Side-chain choices in a minibinder against a Fulvivirga protein

A tyrosine on a helix, with leucines and an alanine beside it and charged residues nearby, marks the site considered here. The target is a diphthamide synthase domain-containing protein from Fulvivirga, and the binder is a 79-residue minibinder. All structures and binding outcomes described here are computed predictions, not measurements.

Target sequence: MNKKKISISWSGGKDSAYALYQLLQSREYEIDSLHTVFDADLKRVGLHGVPEHLIEAQAQAIGFPLRKIYLSKDNSHDTYERTIREFCLKLKAQGIDHVMYGDIFLEDLKAYRDLQLGTVDMEGVYPIWKLNTRELMLNFINDGFKTCVCAANTTMFDKSQAGKTIDDNWLNHLPENVDPCGENGEFHTFVYDGPLFKQPVKFTLGDVVEKTYEYKKTEDDGTEVEMKSSFWFQDIR

Starting binder sequence: MKKYIKILMELALGVKRIGGALILKLSDNTRLYVIQIDGKDKYEIYYYDVKTKKFKYIEPKDQEKFLKKLVKKVKKEKQ

Here is the predicted structure of the unmutated complex.
């Protein structure tokens, strides 16, 4: 075999798209597939992420097969692990020993992915790891990718930012405390055009809905603080 | 074995869940990864060194002794 076979962890957002673009430039890998984890009931990437039909449209426009993984809402943590491990074993049985991820700087997330793949003798590939996120966003825009904001933290963005296309102006007006790539979860994106795409993905904008999450954060001194987080979710159809 | 994991969660500097893994921050450089198997009191347990980026798998036969010793170590470090 002249090239290593790889499957692309695909969320529908800018990070996985740009990571794939970088991976293709290396010419080091044979792309077997994109793969996406969906909520089985909602048919979305997560609760308010990209709907399945738009992920399918992205895969079609890019020109790679799509492997779909469904998790029911009643999944326990051990059911999640079993489902992902079984998927990885299926890839391994078909001679696919690598998975690409679009992670940038979240160390514990990368370590988790490496641990899980290591248990089945597979290797993670992280084409955009530790790249400067402002430079990454500038290059992403300049390379011709078109992306809309499908989720945005309400403490950092007003409602009008949901559904906007990311361009130089949007990037230049980001709040100081926002990572330019949203790696800390400040915003999420849907990529609908760019050098990967044979044609733009058609979609329409629906309602914007606010969702609030409550969670606990442990401070450096060991105390727990109750936190709230809320997001503007842009329905995309 | 579940009781020592609960004690470590209370002692940890941070606790998070990624996928099906429970991750305990024990210090700036150490993590404990806990993956529960089949909803039973069975675990895959890994001790992670952030500087070296290496996991140490804790064999099931050694888990209880390891966790008990780890609880003592973390309590001593908090004194």
């Amino acid at each position: 075999m002249n090239k290593k076979k790889i499957s692309i962890s695909w969320s529908g957002g800018k990070d996985s798209a740009y990571a794939l673009y970088q991976l293709l430039q290396s010419r080091e890998y044979e792309i077997d597939s994109l793969h996406t984890v969906f909520d089985a009931d909602l048919k979305r990437v997560g609760l308010h992420g990209v709907p399945e039909h738009l992920i399918e449209a992205q895969a079609q426009a890019i020109g790679f097969p799509l492997r779909k993984i469904y998790l029911s809402k009643d999944n326990s943590h051990d059911t999640y692990e079993r489902t992902i491990r079984e998927f990885c074993l299926k890839l391994k049985a078909q001679g696919i020993d690598h998975v690409m991820y679009g992670d940038i700087f979240l160390e514990d997330l990368k370590a988790y992915r490496d641990l899980q793949l290591g248990t089945v003798d597979m290797e993670g590939v992280y084409p955009i790891w530790k790249l400067n996120t402002r430079e990454l966003m500038l290059n992403f825009i300049n390379d011709g990718f078109k992306t809309c904001v499908c989720a945005a933290n309400t403490t950092m963005f007003d409602k009008s930012q949901a559904g906007k296309t990311i361009d130089d102006n949007w990037l230049n007006h980001l709040p100081e405390n926002v990572d330019p790539c949203g790696e800390n979860g400040e915003f999420h994106t849907f990529v609908y055009d760019g050098p990967l795409f044979k044609q733009p993905v058609k979609f329409t904008l629906g309602d914007v809905v606010e969702k609030t999450y409550e969670y606990k954060k442990t401070e450096d001194d060991g105390t727990e603080v109750e936190m709230k987080s809320s997001f503007w979710f842009q329905d995309i159809r | 074995m579940k009781k020592y994991i609960k004690i470590l969660m209370e002692l940890a500097l941070g606790v998070k869940r990624i996928g099906g893994a429970l991750i305990l921050k024990l210090s700036d450089n150490t993590r404990l990864y806990v993956i529960q198997i089949d909803g039973k009191d069975k675990y895959e347990i890994y001790y992670y060194d952030v500087k070296t980026k290496k996991f140490k798998y804790i064999e099931p036969k050694d888990q209880e002794k390891f966790l008990k010793k780890l609880v003592k170590k973390v309590k001593k470090e908090k004194q």

The binder meets the site with its strands and loops. Its Ile18, Ala21 and Tyr33 lie against the target's tyrosine, Tyr112, while its Tyr46, Tyr48 and Phe55 cover target Ala111 and Leu115. Salt bridges include those from binder Lys16 and Arg31 to target Asp108. Each variant is built on the best design so far and compared with it.

The Gly19Asn variant is predicted to bind the target worse. Gly19, in a binder loop, only grazes target His77, Tyr80, Glu81 and Tyr112, and with asparagine the binder has no reliable placement. The loop may need a backbone shape that glycine adopts more easily. The starting design stays.

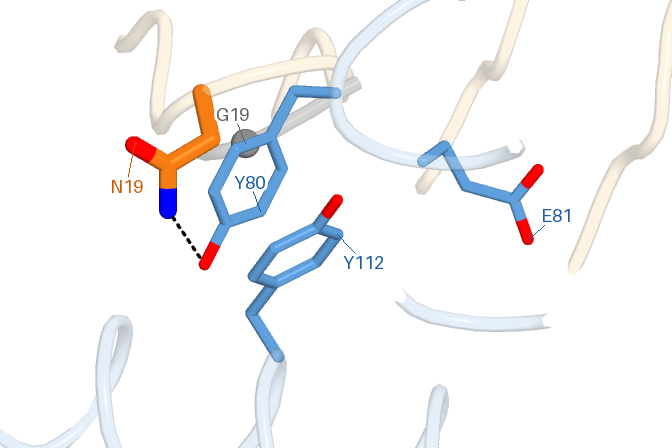
Gly19Asn, with the old side chain in gray, the new one in orange, and target Tyr80, Glu81 and Tyr112 in blue. The close-ups each come from a single predicted structure, whose polar contacts are dashed; the description keeps to bonds found in a majority of the models.

Modelling Ile18Tyr suggests far better binding. Like the isoleucine, this first-strand tyrosine rests against target Asp108, Leu109 and Tyr112, but it adds a backbone hydrogen bond to Tyr112. The binder shifts: its Gly20 and Ile37 gain backbone hydrogen bonds to target Tyr112 and Thr79 respectively, and Ile37 meets target Glu81, while its Arg17 and Gly39 give up bonds to target His77 and Asp78. The larger ring plausibly seats the whole binder more snugly. Tyr18 is carried forward.

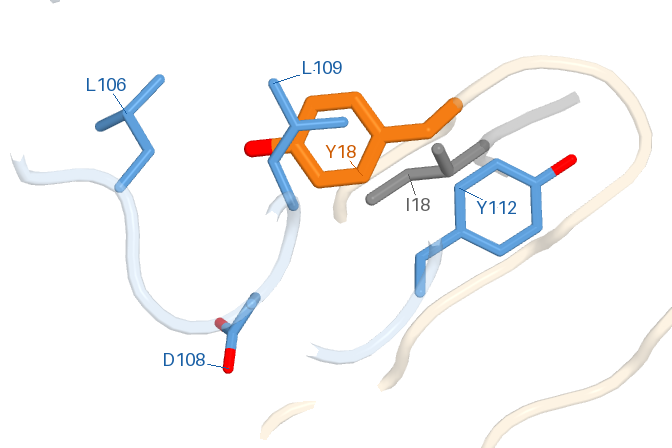
Ile18Tyr beside target Leu106, Asp108, Leu109 and Tyr112.

Glu44Tyr is expected to impair binding severely. The glutamate, on the fourth strand, forms a salt bridge with target Arg85, and with tyrosine no dependable complex emerges. A neutral ring cannot replace the charge pair, and its bulk may add to the cost. Glu44 stays.

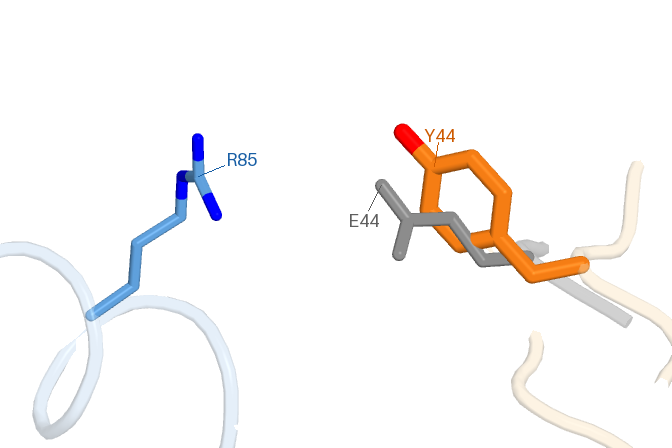
Glu44Tyr beside target Arg85.

For the Tyr33Arg variant, the prediction is much weaker binding. From the third strand, Tyr33 lies against target Tyr112 and hydrogen-bonds to the backbone of target Asp108. Arginine leaves the binder's position uncertain, probably because a flexible, charged chain is a poor substitute for a ring on this largely nonpolar patch. It is not kept.

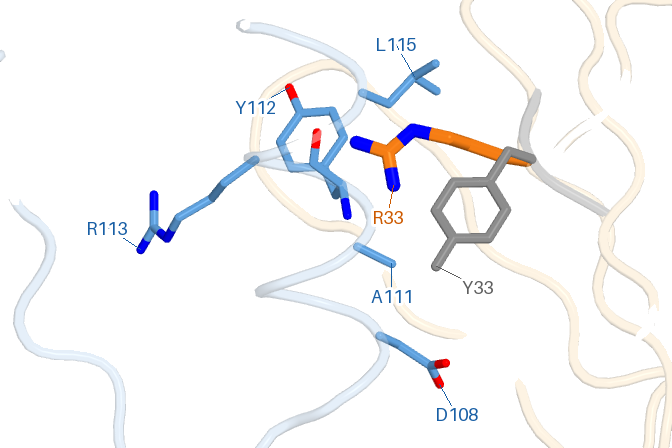
Tyr33Arg laid onto the earlier design's pose, with target Asp108, Ala111, Tyr112 and Leu115.

Modelling Tyr48Gln/Phe55Asn suggests far poorer binding. Tyr48, on the fourth strand, covers target Ala111, and Phe55, on the fifth, covers Ala111 and Leu115. With smaller amides in their place, the binder finds no convincing position. Lost hydrophobic cover is a likely cause, though this pair does not show which mutation matters more. Neither is kept.

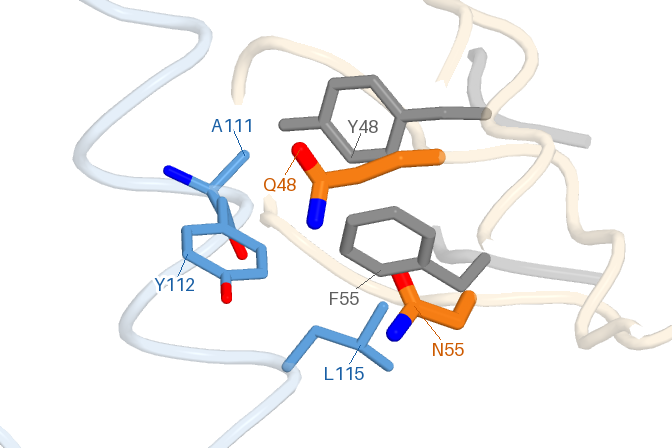
Tyr48Gln/Phe55Asn laid onto the earlier design's pose, with target Ala111, Tyr112 and Leu115.

Asp38Tyr probably impairs binding, according to the prediction. The loop aspartate forms a salt bridge with target Arg82, whereas tyrosine only brushes Arg82 and Arg85. Binder Tyr33 and Ile37 gain some packing, but the backbone hydrogen bonds from binder Gly20 to target Tyr112 and from Ile37 to target Thr79 disappear. The packing apparently does not repay these polar losses, and Asp38 stays.

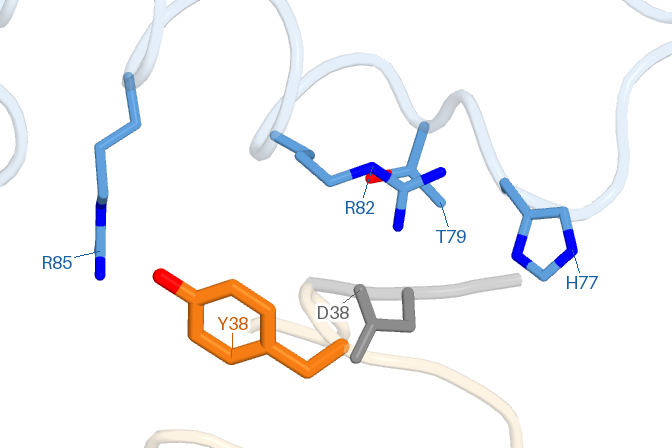
Asp38Tyr beside target His77, Thr79, Arg82 and Arg85.

The Gly19His/Gly20His variant is computed to bind less well. Where the loop glycines offered only backbone, both histidines lean on target Tyr80. His20 also meets target Thr79, hydrogen-bonds to the Tyr80 backbone and keeps the backbone bond to target Glu81, though not the one to Tyr112. Elsewhere, alongside some gains, binder Tyr33 loses its bond to target Asp108 and binder Ile37 its packing against Glu81. The new contacts may come at the price of loop strain, and both glycines stay.

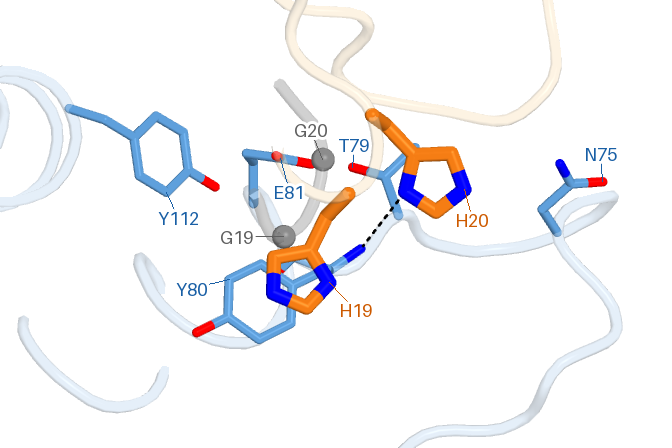
Gly19His/Gly20His beside target Thr79, Tyr80, Glu81 and Tyr112.

Modelling Gly20Arg/Gln36Asp points to much poorer binding. Gly20 makes backbone hydrogen bonds to target Glu81 and Tyr112, while Gln36, on the third strand, skims target Thr79 and Glu81. The variant cannot be placed with confidence. Arginine may crowd the loop, or aspartate may repel Glu81, but the effects are not separated. The pair is dropped.

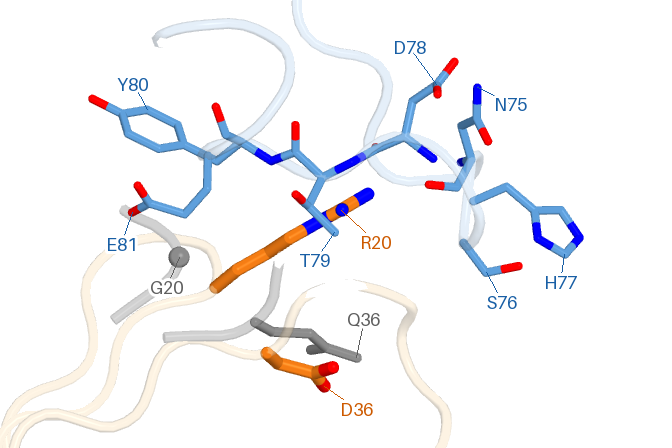
Gly20Arg/Gln36Asp laid onto the earlier design's pose, with target Asp78, Thr79, Tyr80 and Glu81.

Ile35Val/Glu44Arg is expected to weaken binding. On the third strand, valine preserves the isoleucine's contact with target Glu81. Arginine at 44 loses the salt bridge to target Arg85 and scarcely reaches Glu81. As with Glu44Tyr, the missing charge pair is the natural suspect, although the shorter valine may contribute. Neither mutation is adopted.

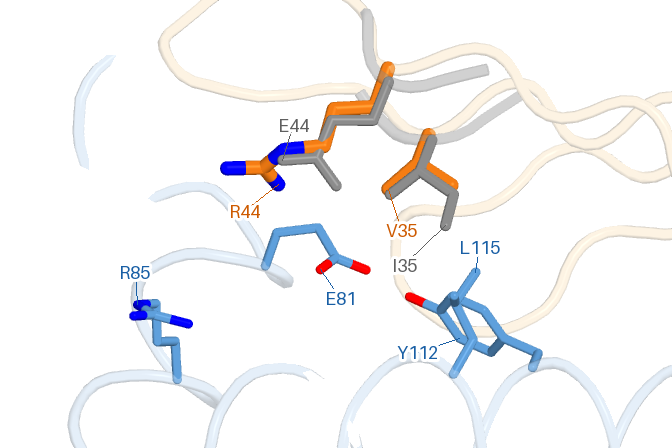
Ile35Val/Glu44Arg beside target Glu81, Arg85, Tyr112 and Leu115.

With the Ile35Lys variant, predicted binding is far worse. Ile35 rests against target Glu81, so lysine might seem to offer a salt bridge, yet no trustworthy arrangement results. The position seems to call for nonpolar packing even though its neighbor is an acid. Ile35 remains.

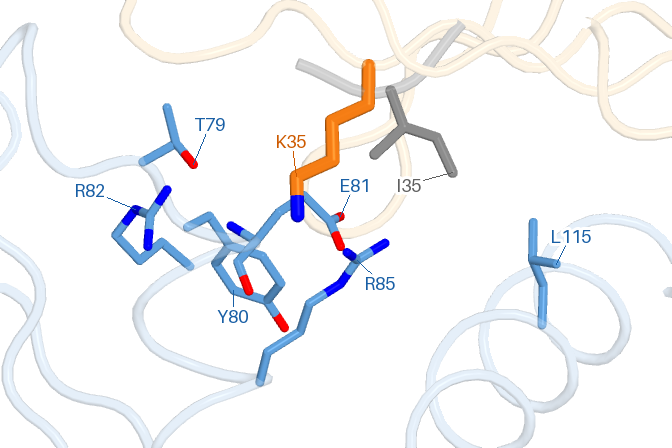
Ile35Lys laid onto the earlier design's pose, with target Glu81, Arg82, Arg85 and Leu115.

Modelling Ala21Gln suggests a large loss of binding. The alanine's methyl group, on the second strand, sits directly against target Tyr112, and with glutamine the complex is poorly defined. There is probably no room for a longer, polar side chain so near the ring. Ala21 is retained.

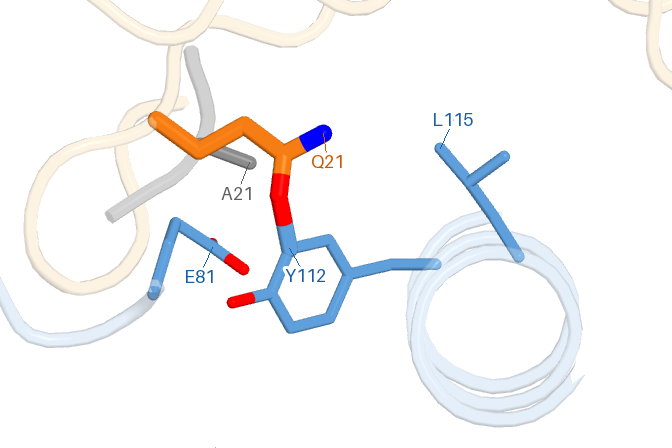
Ala21Gln beside target Glu81, Tyr112 and Leu115.

Asp38Ile is predicted to impair binding. Isoleucine trades the salt bridge with target Arg82 for a glancing contact with target Asp78. Binder Gly39 regains its backbone hydrogen bond to Asp78, but binder Ile37 loses its own to target Thr79. Both uncharged replacements for Asp38 thus fare worse, which implies that its charge is useful. The aspartate stays.

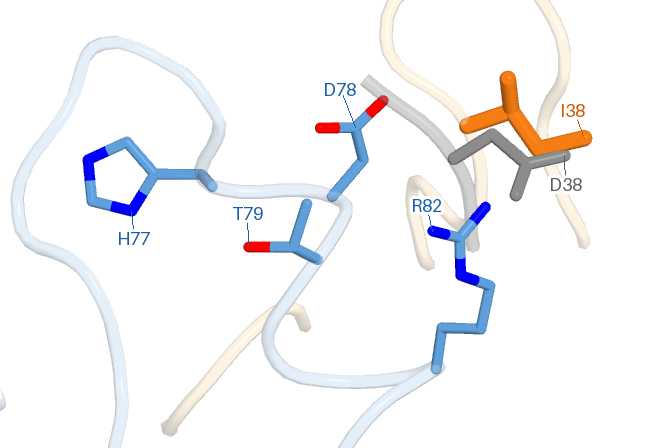
Asp38Ile beside target His77, Asp78, Thr79 and Arg82.

The Gly39Tyr/Tyr46Val variant binds worse in the prediction. Tyrosine at loop position 39 presses against target Ser76 and Thr79, which glycine hardly reached, and valine on the fourth strand still contacts target Leu115. Binder Tyr33 also picks up Leu115, while binder Ile37 loses its packing against target Glu81. These contacts do not clearly explain the result. Both mutations are set aside.

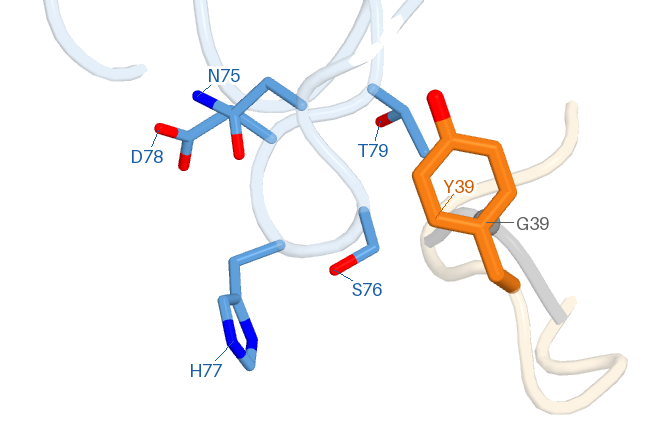
Gly39Tyr beside target Ser76, His77, Asp78 and Thr79.

Modelling Tyr48Arg suggests better binding. Arginine lies against target Ala111 as the tyrosine did, presumably through the hydrocarbon part of its chain, and binder Ile35 gains contact with target Tyr112. A positive charge may also suit the acidic stretch around target Glu107 and Asp108, but no new salt bridge appears, so the contacts explain little of the gain. Arg48 joins Tyr18 in the best design so far.

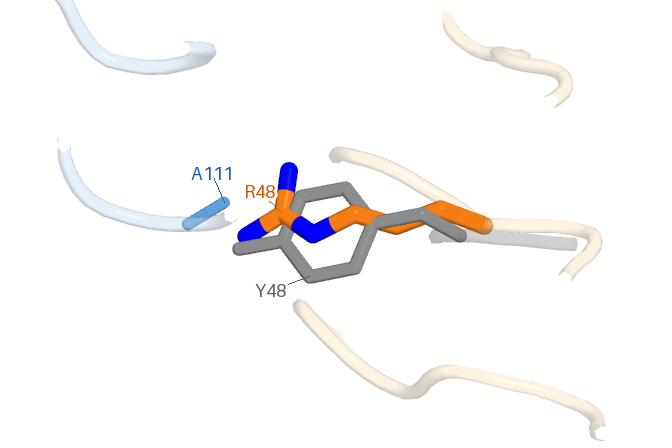
Tyr48Arg beside target Ala111.

Phe55Lys is expected to weaken binding greatly. The phenyl ring covers target Ala111 and Leu115, and with lysine the binder has no well-defined position. Those nonpolar residues offer a charge no partner, which is the likely difficulty. Since position 48 can do without a ring, the loss of Phe55 may also account for much of the Tyr48Gln/Phe55Asn result. Phe55 stays.

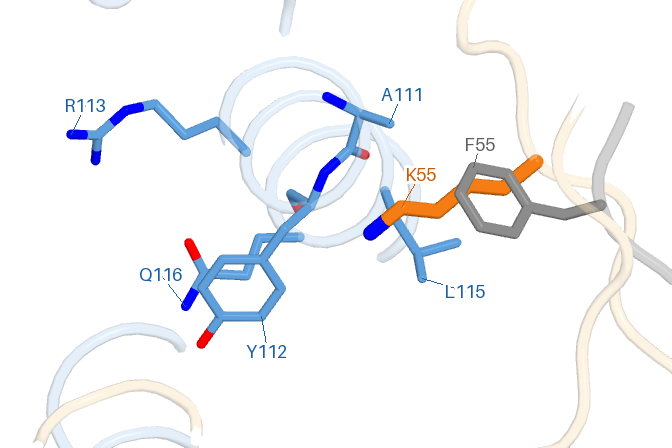
Phe55Lys laid onto the earlier design's pose, with target Ala111, Tyr112 and Leu115.

The Glu10Lys/Tyr33Phe variant is predicted to bind better. Position 10, in the binder's first helix, merely grazes the target, at Thr218 before and Gly222 after. Phenylalanine at 33 gives up the hydrogen bond to the backbone of target Asp108 but now contacts target Ala111 and Leu115 as well as Tyr112. Binder Gly20 loses its bond to Tyr112, and binder Ile35 its packing there. Broader nonpolar contact by Phe33 is a plausible cause, although neither mutation is tested alone. Both are carried forward.

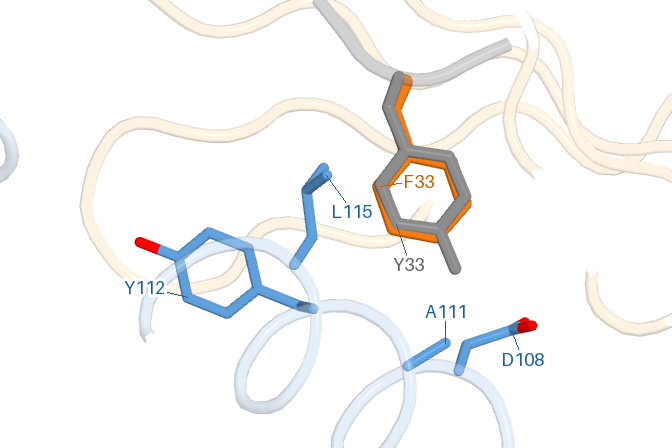
Tyr33Phe beside target Asp108, Ala111, Tyr112 and Leu115.

Modelling Ile35His indicates far poorer binding. In the best design so far, Ile35 lies against target Glu81 and Leu115, and histidine yields no credible complex. As with lysine, a polar side chain seems unable to stand in for a branched hydrocarbon here. The isoleucine is kept.

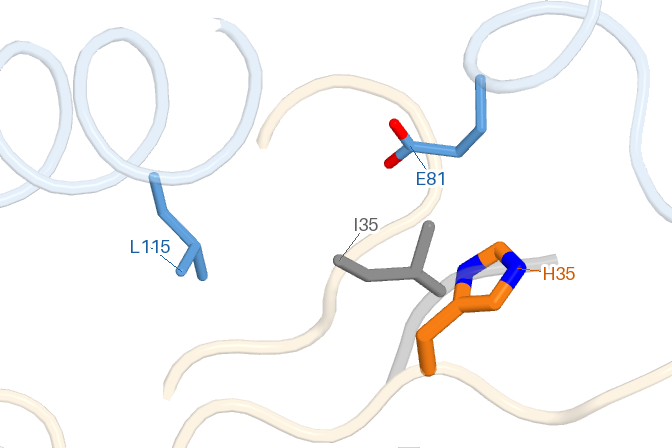
Ile35His beside target Glu81 and Leu115.

The best design overall carries Glu10Lys/Ile18Tyr/Tyr33Phe/Tyr48Arg. It is predicted to bind far better than the starting design, and its interface is modelled with confidence.

Final binder sequence: MKKYIKILMKLALGVKRYGGALILKLSDNTRLFVIQIDGKDKYEIYYRDVKTKKFKYIEPKDQEKFLKKLVKKVKKEKQ

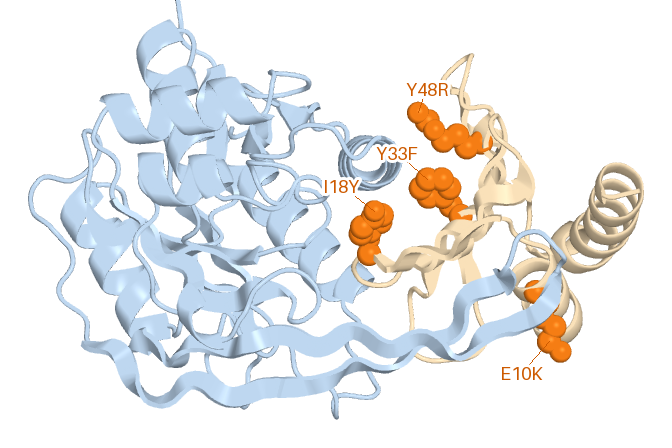
The final complex, with the target in pale blue, the binder in pale orange and the side chains that differ from the start as orange spheres.

The predictions favor a binder that covers the target helix from Asp108 to Leu115 with well-fitted, largely nonpolar side chains: tyrosine at binder position 18, a small alanine at 21, and phenyl rings at 33 and 55, with Tyr46 alongside. Arginine is preferred to tyrosine at 48, while the advantage of Phe33 is seen only together with Lys10. Around this core, the favored design keeps isoleucine at 35, acids at 38 and 44 to pair with target Arg82 and Arg85, and the unvaried Lys16 and Arg31 to pair with target Asp108.

The predictions disfavor a positive charge at binder positions 33, 35 or 55, histidine at 35, a longer polar chain at 21, and the removal of either acid. They also favor leaving the loop glycines at 19, 20 and 39 alone, although the last two are changed only in paired mutations. Larger side chains in those loops can add contacts without improving predicted binding.